# Side-chain swaps in a minibinder against a flavin reductase-like protein

The target was a flavin reductase-like domain-containing protein from Pseudomonadota.

Target sequence: MSRELRNALSCFATGVTVITARHDDQDFGLTCSSFNSVSLDPAIVLWSINRTSTSKSPILESGGYTVSVLAVEHSELAMKFCRDSHDERFNGVAIERAPSGRAIIEGAVAWFDCDLNGVIAAGDHDILLGKVTEFSSQQDSAGLVFERSRFGRVGEVA

Starting minibinder: MEKKKLTREELRKFIIKQFKEMARENGMPGLYALFSPEITVEEAIDNFKYFFGEEEFEKYEEI

The two are predicted to dock like this:
Amino acid sequence: MSRELRNALSCFATGVTVITARHDDQDFGLTCSSFNSVSLDPAIVLWSINRTSTSKSPILESGGYTVSVLAVEHSELAMKFCRDSHDERFNGVAIERAPSGRAIIEGAVAWFDCDLNGVIAAGDHDILLGKVTEFSSQQDSAGLVFERSRFGRVGEVA
Amino acid sequence: MEKKKLTREELRKFIIKQFKEMARENGMPGLYALFSPEITVEEAIDNFKYFFGEEEFEKYEEI
């Protein structure tokens, strides 16, 4: 993959999420910037995961995942869920429980509880479609942004 | 505290490997630019300090 392609891809500003799953009474979580909406009827979202990620099997085996859309104040937490070993990611992290029992990051701008609704092979990643069963959002919370390999926030266009 | 001593090229490669692993284990394609093979050691250090912090970087010494 050329440097030019990598740089071009980084220009696309995204939100930042933590994807959670629960398998054998254990919480799993990872930071994700590939989340996007797909459909309203039925309500479907997606994100992608590297085929060799150690989080893939627990998510697939549990049959679902929950998405927490991170707030601007969560940049350190976003790093924690990228950097820490699986068994340390949730240490010291305030969570709530979705109706599925999966973790929600406390203070998330929005969250989506999802049943796994399809897996699509796409090169070195799989796209995980999720059918939204429950959701919520916070009216006055600002979302965390990732653009050009840096965390940020939304600014108004002058 | 004992610092890990690395040449400039070893330090560059170590940092690139950290970001490559982070991208592989998580759903973060936004990290792809951080582990391009053409990244200079100066760019790699700046990226490492931004994401891991200055204190974490102080565990290493360039030789």
């Amino acid at each position: 993959m050329s440097r030019e392609l990598r740089n071009a891809l980084s220009c696309f500003a995204t939100g930042v999420t933590v994807i959670t799953a629960r398998h054998d009474d254990q919480d799993f979580g990872l930071t994700c910037s590939s989340f996007n909406s797909v459909s309203l009827d039925p309500a479907i979202v997606l994100w992608s995961i590297n085929r060799t990620s150690t989080s893939k099997s627990p998510i697939l085996e549990s049959g679902g995942y929950t998405v927490s859309v991170l707030a601007v104040e969560h940049s350190e937490l976003a790093m924690k869920f990228c950097r820490d070993s699986h068994d340390e990611r949730f240490n010291g992290v305030a969570i709530e429980r979705a109706p599925s029992g999966r973790a929600i990051i406390e203070g998330a701008v929005a969250w989506f509880d999802c049943d796994l609704n399809g897996v699509i092979a796409a090169g070195d990643h799989d796209i995980l479609l999720g059918k939204v069963t429950e959701f919520s959002s916070q009216q006055d919370s600002a979302g965390l942004v990732f653009e050009r390999s840096r965390f940020g926030r939304v600014g108004e266009v002058a | 505290m004992e610092k890990k001593k690395l040449t400039r090229e070893e330090l560059r490669k170590f940092i690139i490997k950290q970001f490559k692993e982070m991208a592989r284990e998580n759903g973060m394609p936004g990290l792809y630019a951080l582990f391009s093979p053409e990244i200079t050691v100066e760019e790699a250090i700046d990226n490492f300090k931004y994401f891991f912090g200055e204190e974490e970087f102080e565990k290493y010494e360039e030789i």

Every structure and effect described here was predicted by computer, and none was measured in a binding experiment.

## Trial 1: A33->I

Computed binding went up with A33->I, in the binder's second helix. Alanine had rested against target R6 alone, whereas isoleucine also reached N7, so the larger branched side chain probably covered this target helix better. Elsewhere, binder E25 gained side-chain hydrogen bonds to target S53 and H86, while binder M22 and R24 lost some contacts. This variant became the incumbent.

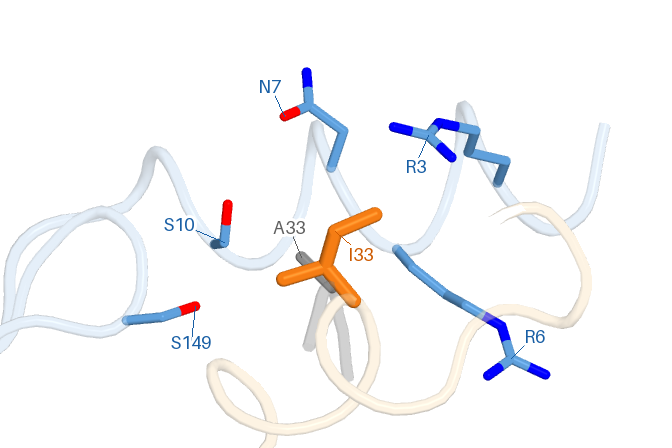
A33->I, with the old side chain in gray, the new one in orange, and target R3, R6, N7, S10 and S149 in blue. Throughout, dashed lines are the polar contacts of just the one model drawn; only those that persist from model to model count as bonds in the text.

## Trial 2: Y32->E

The swap Y32->E, also in the second helix, was expected to reduce affinity greatly. Tyrosine had packed against target R6 and L9, hydrogen-bonded to H125, and bonded to R6 through its backbone. Glutamate kept only the R6 packing. A negative charge beside arginine was apparently a poor substitute for a ring that offered both a nonpolar face and a polar tip. Y32 stayed.

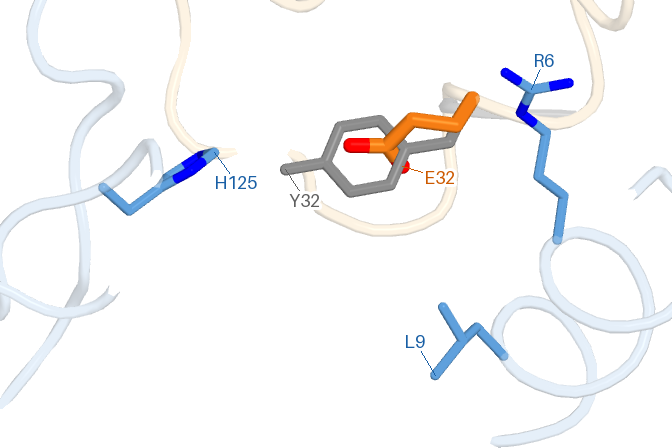
Y32->E with target R6, L9 and H125.

## Trial 3: F35->A

With F35->A, computed binding fell steeply. In the incumbent, this second-helix phenylalanine lay against target R6 and hydrogen-bonded to it through the backbone. Alanine hardly reached the arginine, and the bond disappeared. Aromatic rings pair well with arginine's flat, charged end, which may explain why a methyl group was inadequate.

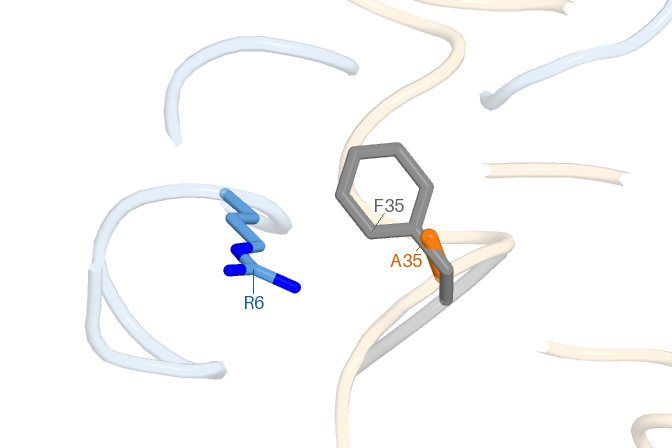
F35->A with target R6.

## Trial 4: F35->L

F35->L likewise sent computed binding far below the incumbent's. Leucine retained much of phenylalanine's nonpolar bulk, yet it only grazed target R6 and also lost the backbone bond. Binder E25 loosened its hold on target S53 and H86. The result suggested that position 35 depended on the ring's shape as well as its hydrophobicity.

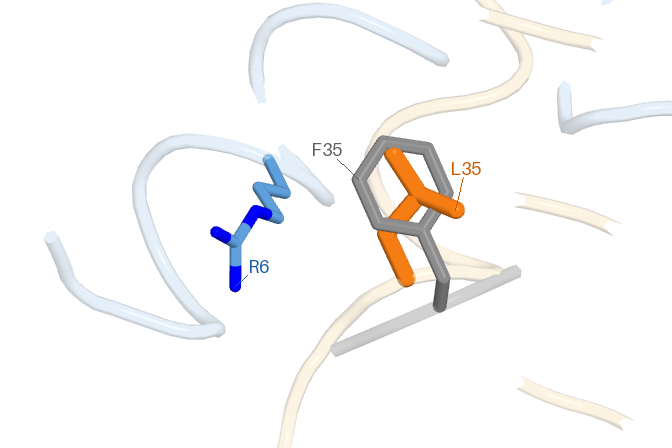
F35->L with target R6.

## Trial 5: E25->Y

A large drop in computed binding followed E25->Y, at the end of the binder's first helix. Glutamate had hydrogen-bonded to target S53, T54 and H86, with its backbone bonded to R89. Tyrosine merely leaned on T54. A carboxylate can accept hydrogen bonds from several directions, and a bulky ring with one hydroxyl seemed unable to do the same job. The swap was discarded.

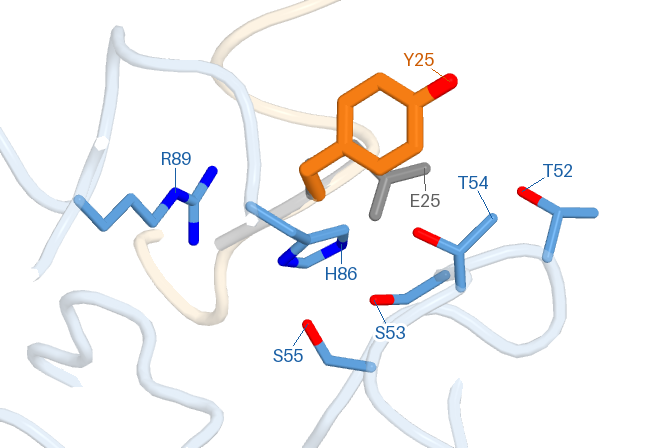
E25->Y with target T52, S53, T54, S55, H86 and R89.

## Trial 6: F51->N

F51->N, in the binder's third helix, was expected to reduce affinity severely. Phenylalanine had packed against target F146, but the variant could not be placed reliably on the target, so its contacts were unknown. One plausible cause was the loss of aromatic packing to a small, polar side chain. The incumbent kept F51.

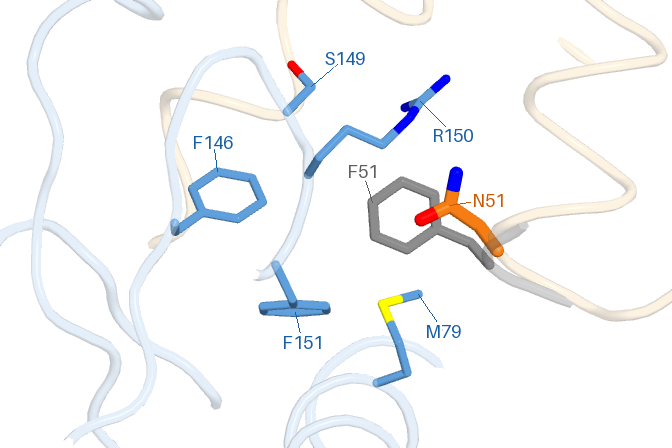
F51->N with target M79, F146, S149, R150 and F151.

## Trial 7: N26->M

Computed binding went down with N26->M, in the loop between the binder's first two helices. Asparagine had hydrogen-bonded to target R89 and to the backbone of T31 and C82. Methionine packed against T31 and C82 but made none of those bonds. The added nonpolar contact apparently did not compensate for leaving polar groups without their partner, and N26 was retained.

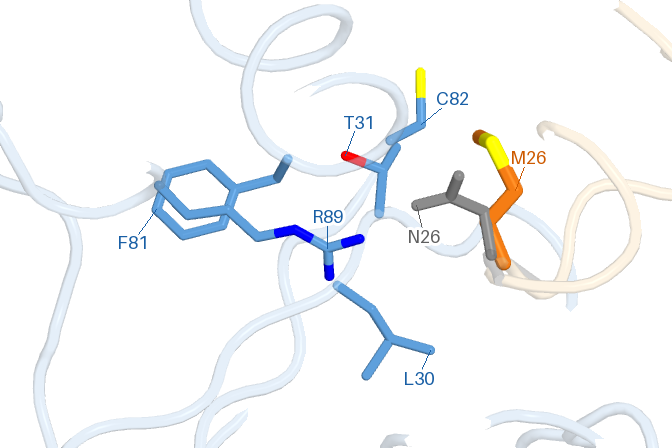
N26->M with target L30, T31, F81, C82 and R89.

## Trial 8: F35->R

The swap F35->R cut computed binding sharply. Like alanine and leucine, arginine had little contact with target R6 and lacked the backbone bond to it. Repulsion between like charges may have contributed, but the neutral replacements had also fared badly. The simplest explanation for all of them was the missing aromatic ring.

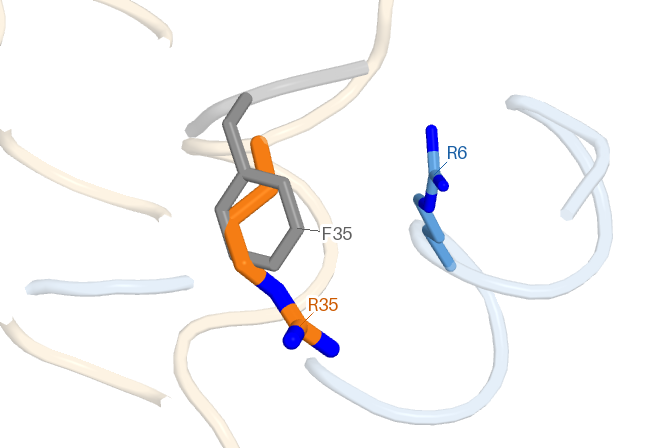
F35->R with target R6.

## Trial 9: L34->F

L34->F, in the second helix, was expected to reduce affinity. Both side chains packed against target S149, so the ring found no new partner, and the hydrogen bond from binder N47 to target R150 was lost. The extra bulk may have disturbed this neighboring contact, although the local packing gave no clear explanation. Leucine remained.

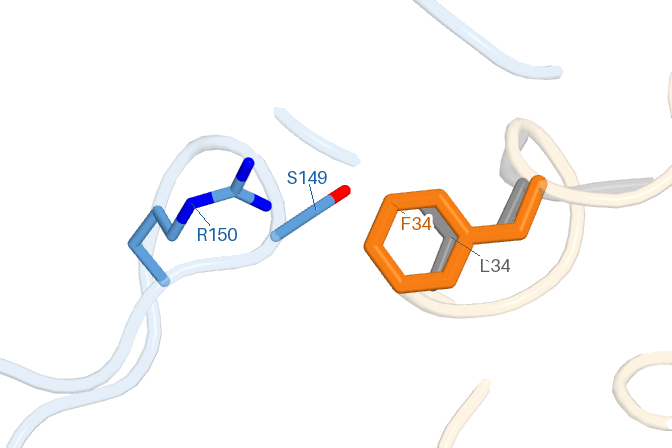
L34->F with target S149 and R150.

## Trial 10: P29->K

Computed binding dropped a long way with P29->K, at the start of the second helix. Proline had packed against target S34. The lysine variant yielded no trustworthy arrangement of the complex, so contacts could not explain the loss. Proline restricts the backbone and often suits the first turn of a helix, and here it may have held the preceding loop in shape. The swap was dropped.

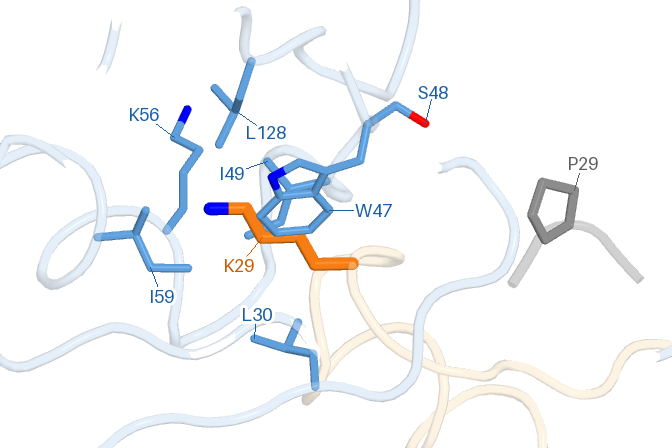
P29->K, with the variant laid onto the earlier design's pose, shown with target L30, W47, S48, I49, K56, I59 and L128.

## Trial 11: F52->Y

F52->Y, in the third helix, left computed binding essentially unchanged. Tyrosine packed against target R83 just as phenylalanine had, and its hydroxyl added no hydrogen bond to the target. Either ring seemed to suit the arginine, and the incumbent stood.

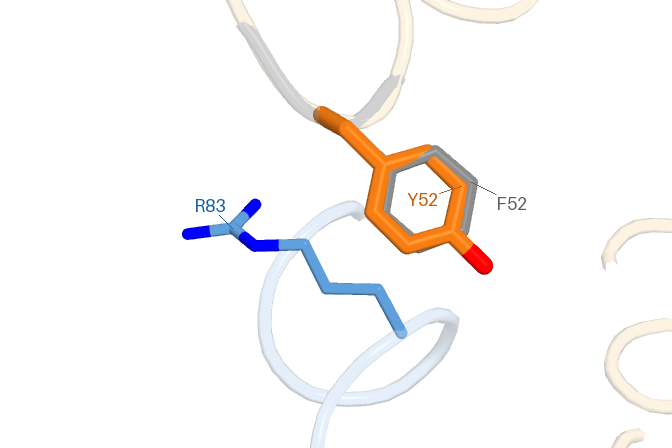
F52->Y with target R83.

## Trial 12: F52->L

For F52->L, the model predicted a large fall in binding. Leucine still touched target R83, but binder M22 lost its contact with that residue, and binder E25 lost its side-chain bonds to target S53 and H86. Since tyrosine had been tolerated, an aromatic face probably mattered here, either for engaging R83 or for positioning nearby binder residues. F52 stayed.

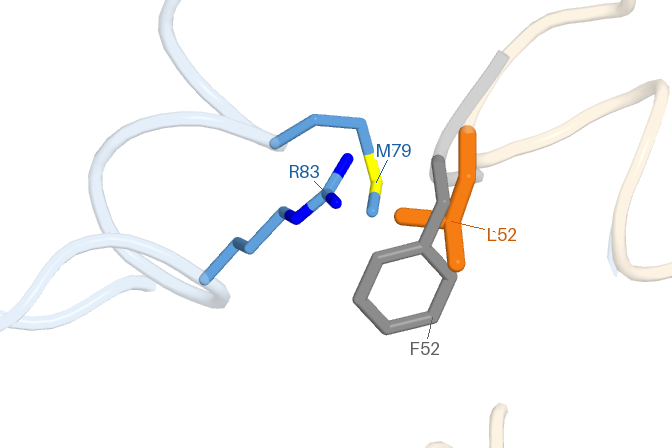
F52->L with target M79 and R83.

## Trial 13: G27->S

G27->S, in the loop after the binder's first helix, was expected to enhance affinity. Glycine had formed backbone-to-backbone hydrogen bonds with target T31, S33 and S34. Serine preserved these, packed against C32 and W47, and added hydrogen bonds to S34 and the backbone of S48. It appeared small enough to fill spare room without displacing the loop, while its hydroxyl found polar partners.

Binder N26 also gained packing against target T31, although binder P29 lost its contact with S34. The variant, which still carried I33, became the incumbent.

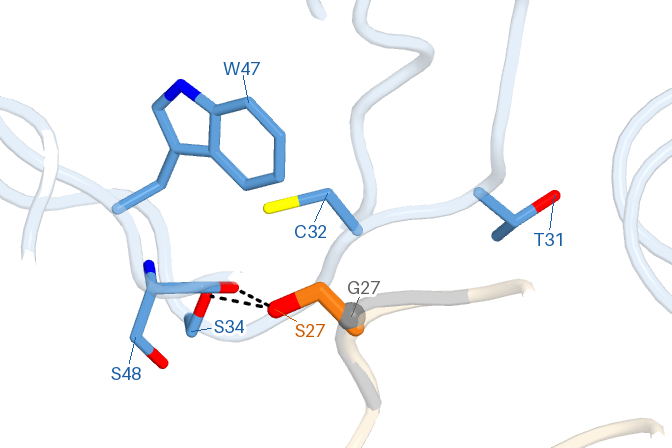
G27->S with target T31, C32, S34, W47 and S48.

## Trial 14: Y50->M

Against the new incumbent, Y50->M in the third helix lowered computed binding. Tyrosine had packed against target M79, R150 and F151 and hydrogen-bonded to the F151 backbone. Methionine kept only the R150 contact, and binder N47 lost its bond to that arginine. A narrow, flexible side chain seemed unable to replace the broad ring and its hydroxyl, so Y50 was kept.

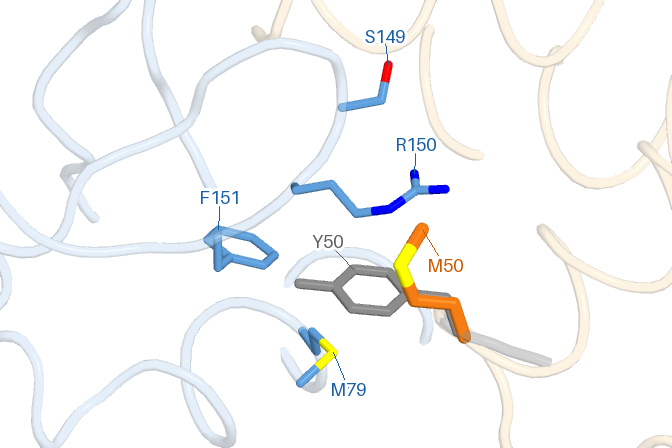
Y50->M with target M79, S149, R150 and F151.

## Trial 15: R24->M

A reduction in affinity was expected from R24->M, in the first helix. Arginine had packed against target T52 and hydrogen-bonded to its backbone. Methionine only brushed N50, T52 and S53, and binder N26 lost its bond to target R89. This polar target loop probably favored a long side chain able to donate hydrogen bonds. The swap was not carried forward.

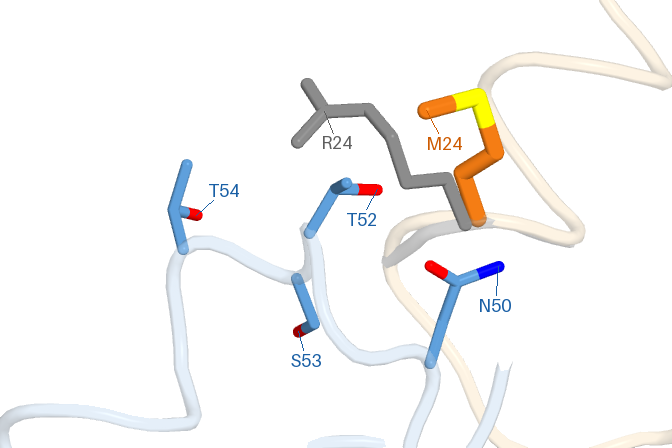
R24->M with target N50, T52, S53 and T54.

## Trial 16: S36->D

Computed binding held about level with S36->D, in the loop after the second helix. Serine had scarcely touched target R3 and R6, whereas aspartate packed against both and formed salt bridges with them. Binder E38 meanwhile lost its packing against R3. That loss, or the cost of stripping water from charged groups, may have offset the new attractions. The incumbent kept S36.

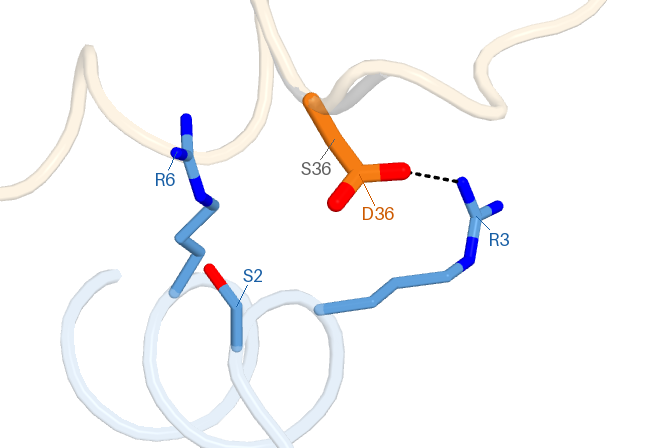
S36->D with target S2, R3 and R6.

## The final design

The best design overall carried G27->S + A33->I, and its computed binding exceeded that of the starting minibinder. Its interface was predicted with confidence.

Final sequence: MEKKKLTREELRKFIIKQFKEMARENSMPGLYILFSPEITVEEAIDNFKYFFGEEEFEKYEEI

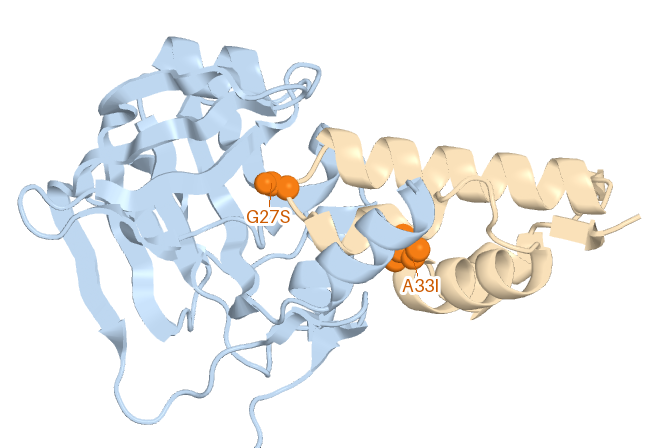
The whole final complex, with the target in pale blue, the binder in pale orange, and the side chains that differ from the start as orange spheres.

## What this target wants from a binder

Around the target's strand and loop at T31 to S34, the predictions favored precise hydrogen bonding. Binder position 27 did best with a small serine that kept the backbone bonds and added its own. Around it, the preferred residues were a long donor at 24 for target T52, a carboxylate at 25 for S53, T54 and H86, an amide at 26 for T31, C82 and R89, and proline at 29.

Against the target helix bearing R6, the predictions favored tyrosine at binder position 32, a branched nonpolar isoleucine at 33 and phenylalanine at 35. Near target M79, R83, F146 and S149 to F151, they favored leucine at 34 and aromatic residues on the third helix: tyrosine at 50, phenylalanine at 51, and either at 52.

The predictions argued against removing these rings, replacing the polar residues at 24 to 26 with more hydrophobic ones, putting lysine at 29, or enlarging L34 to phenylalanine. Acidic residues were no automatic match for the target's arginines, since glutamate at 32 was very costly and aspartate at 36 made little difference. The predicted gains came from modestly enlarging small side chains that already faced the target.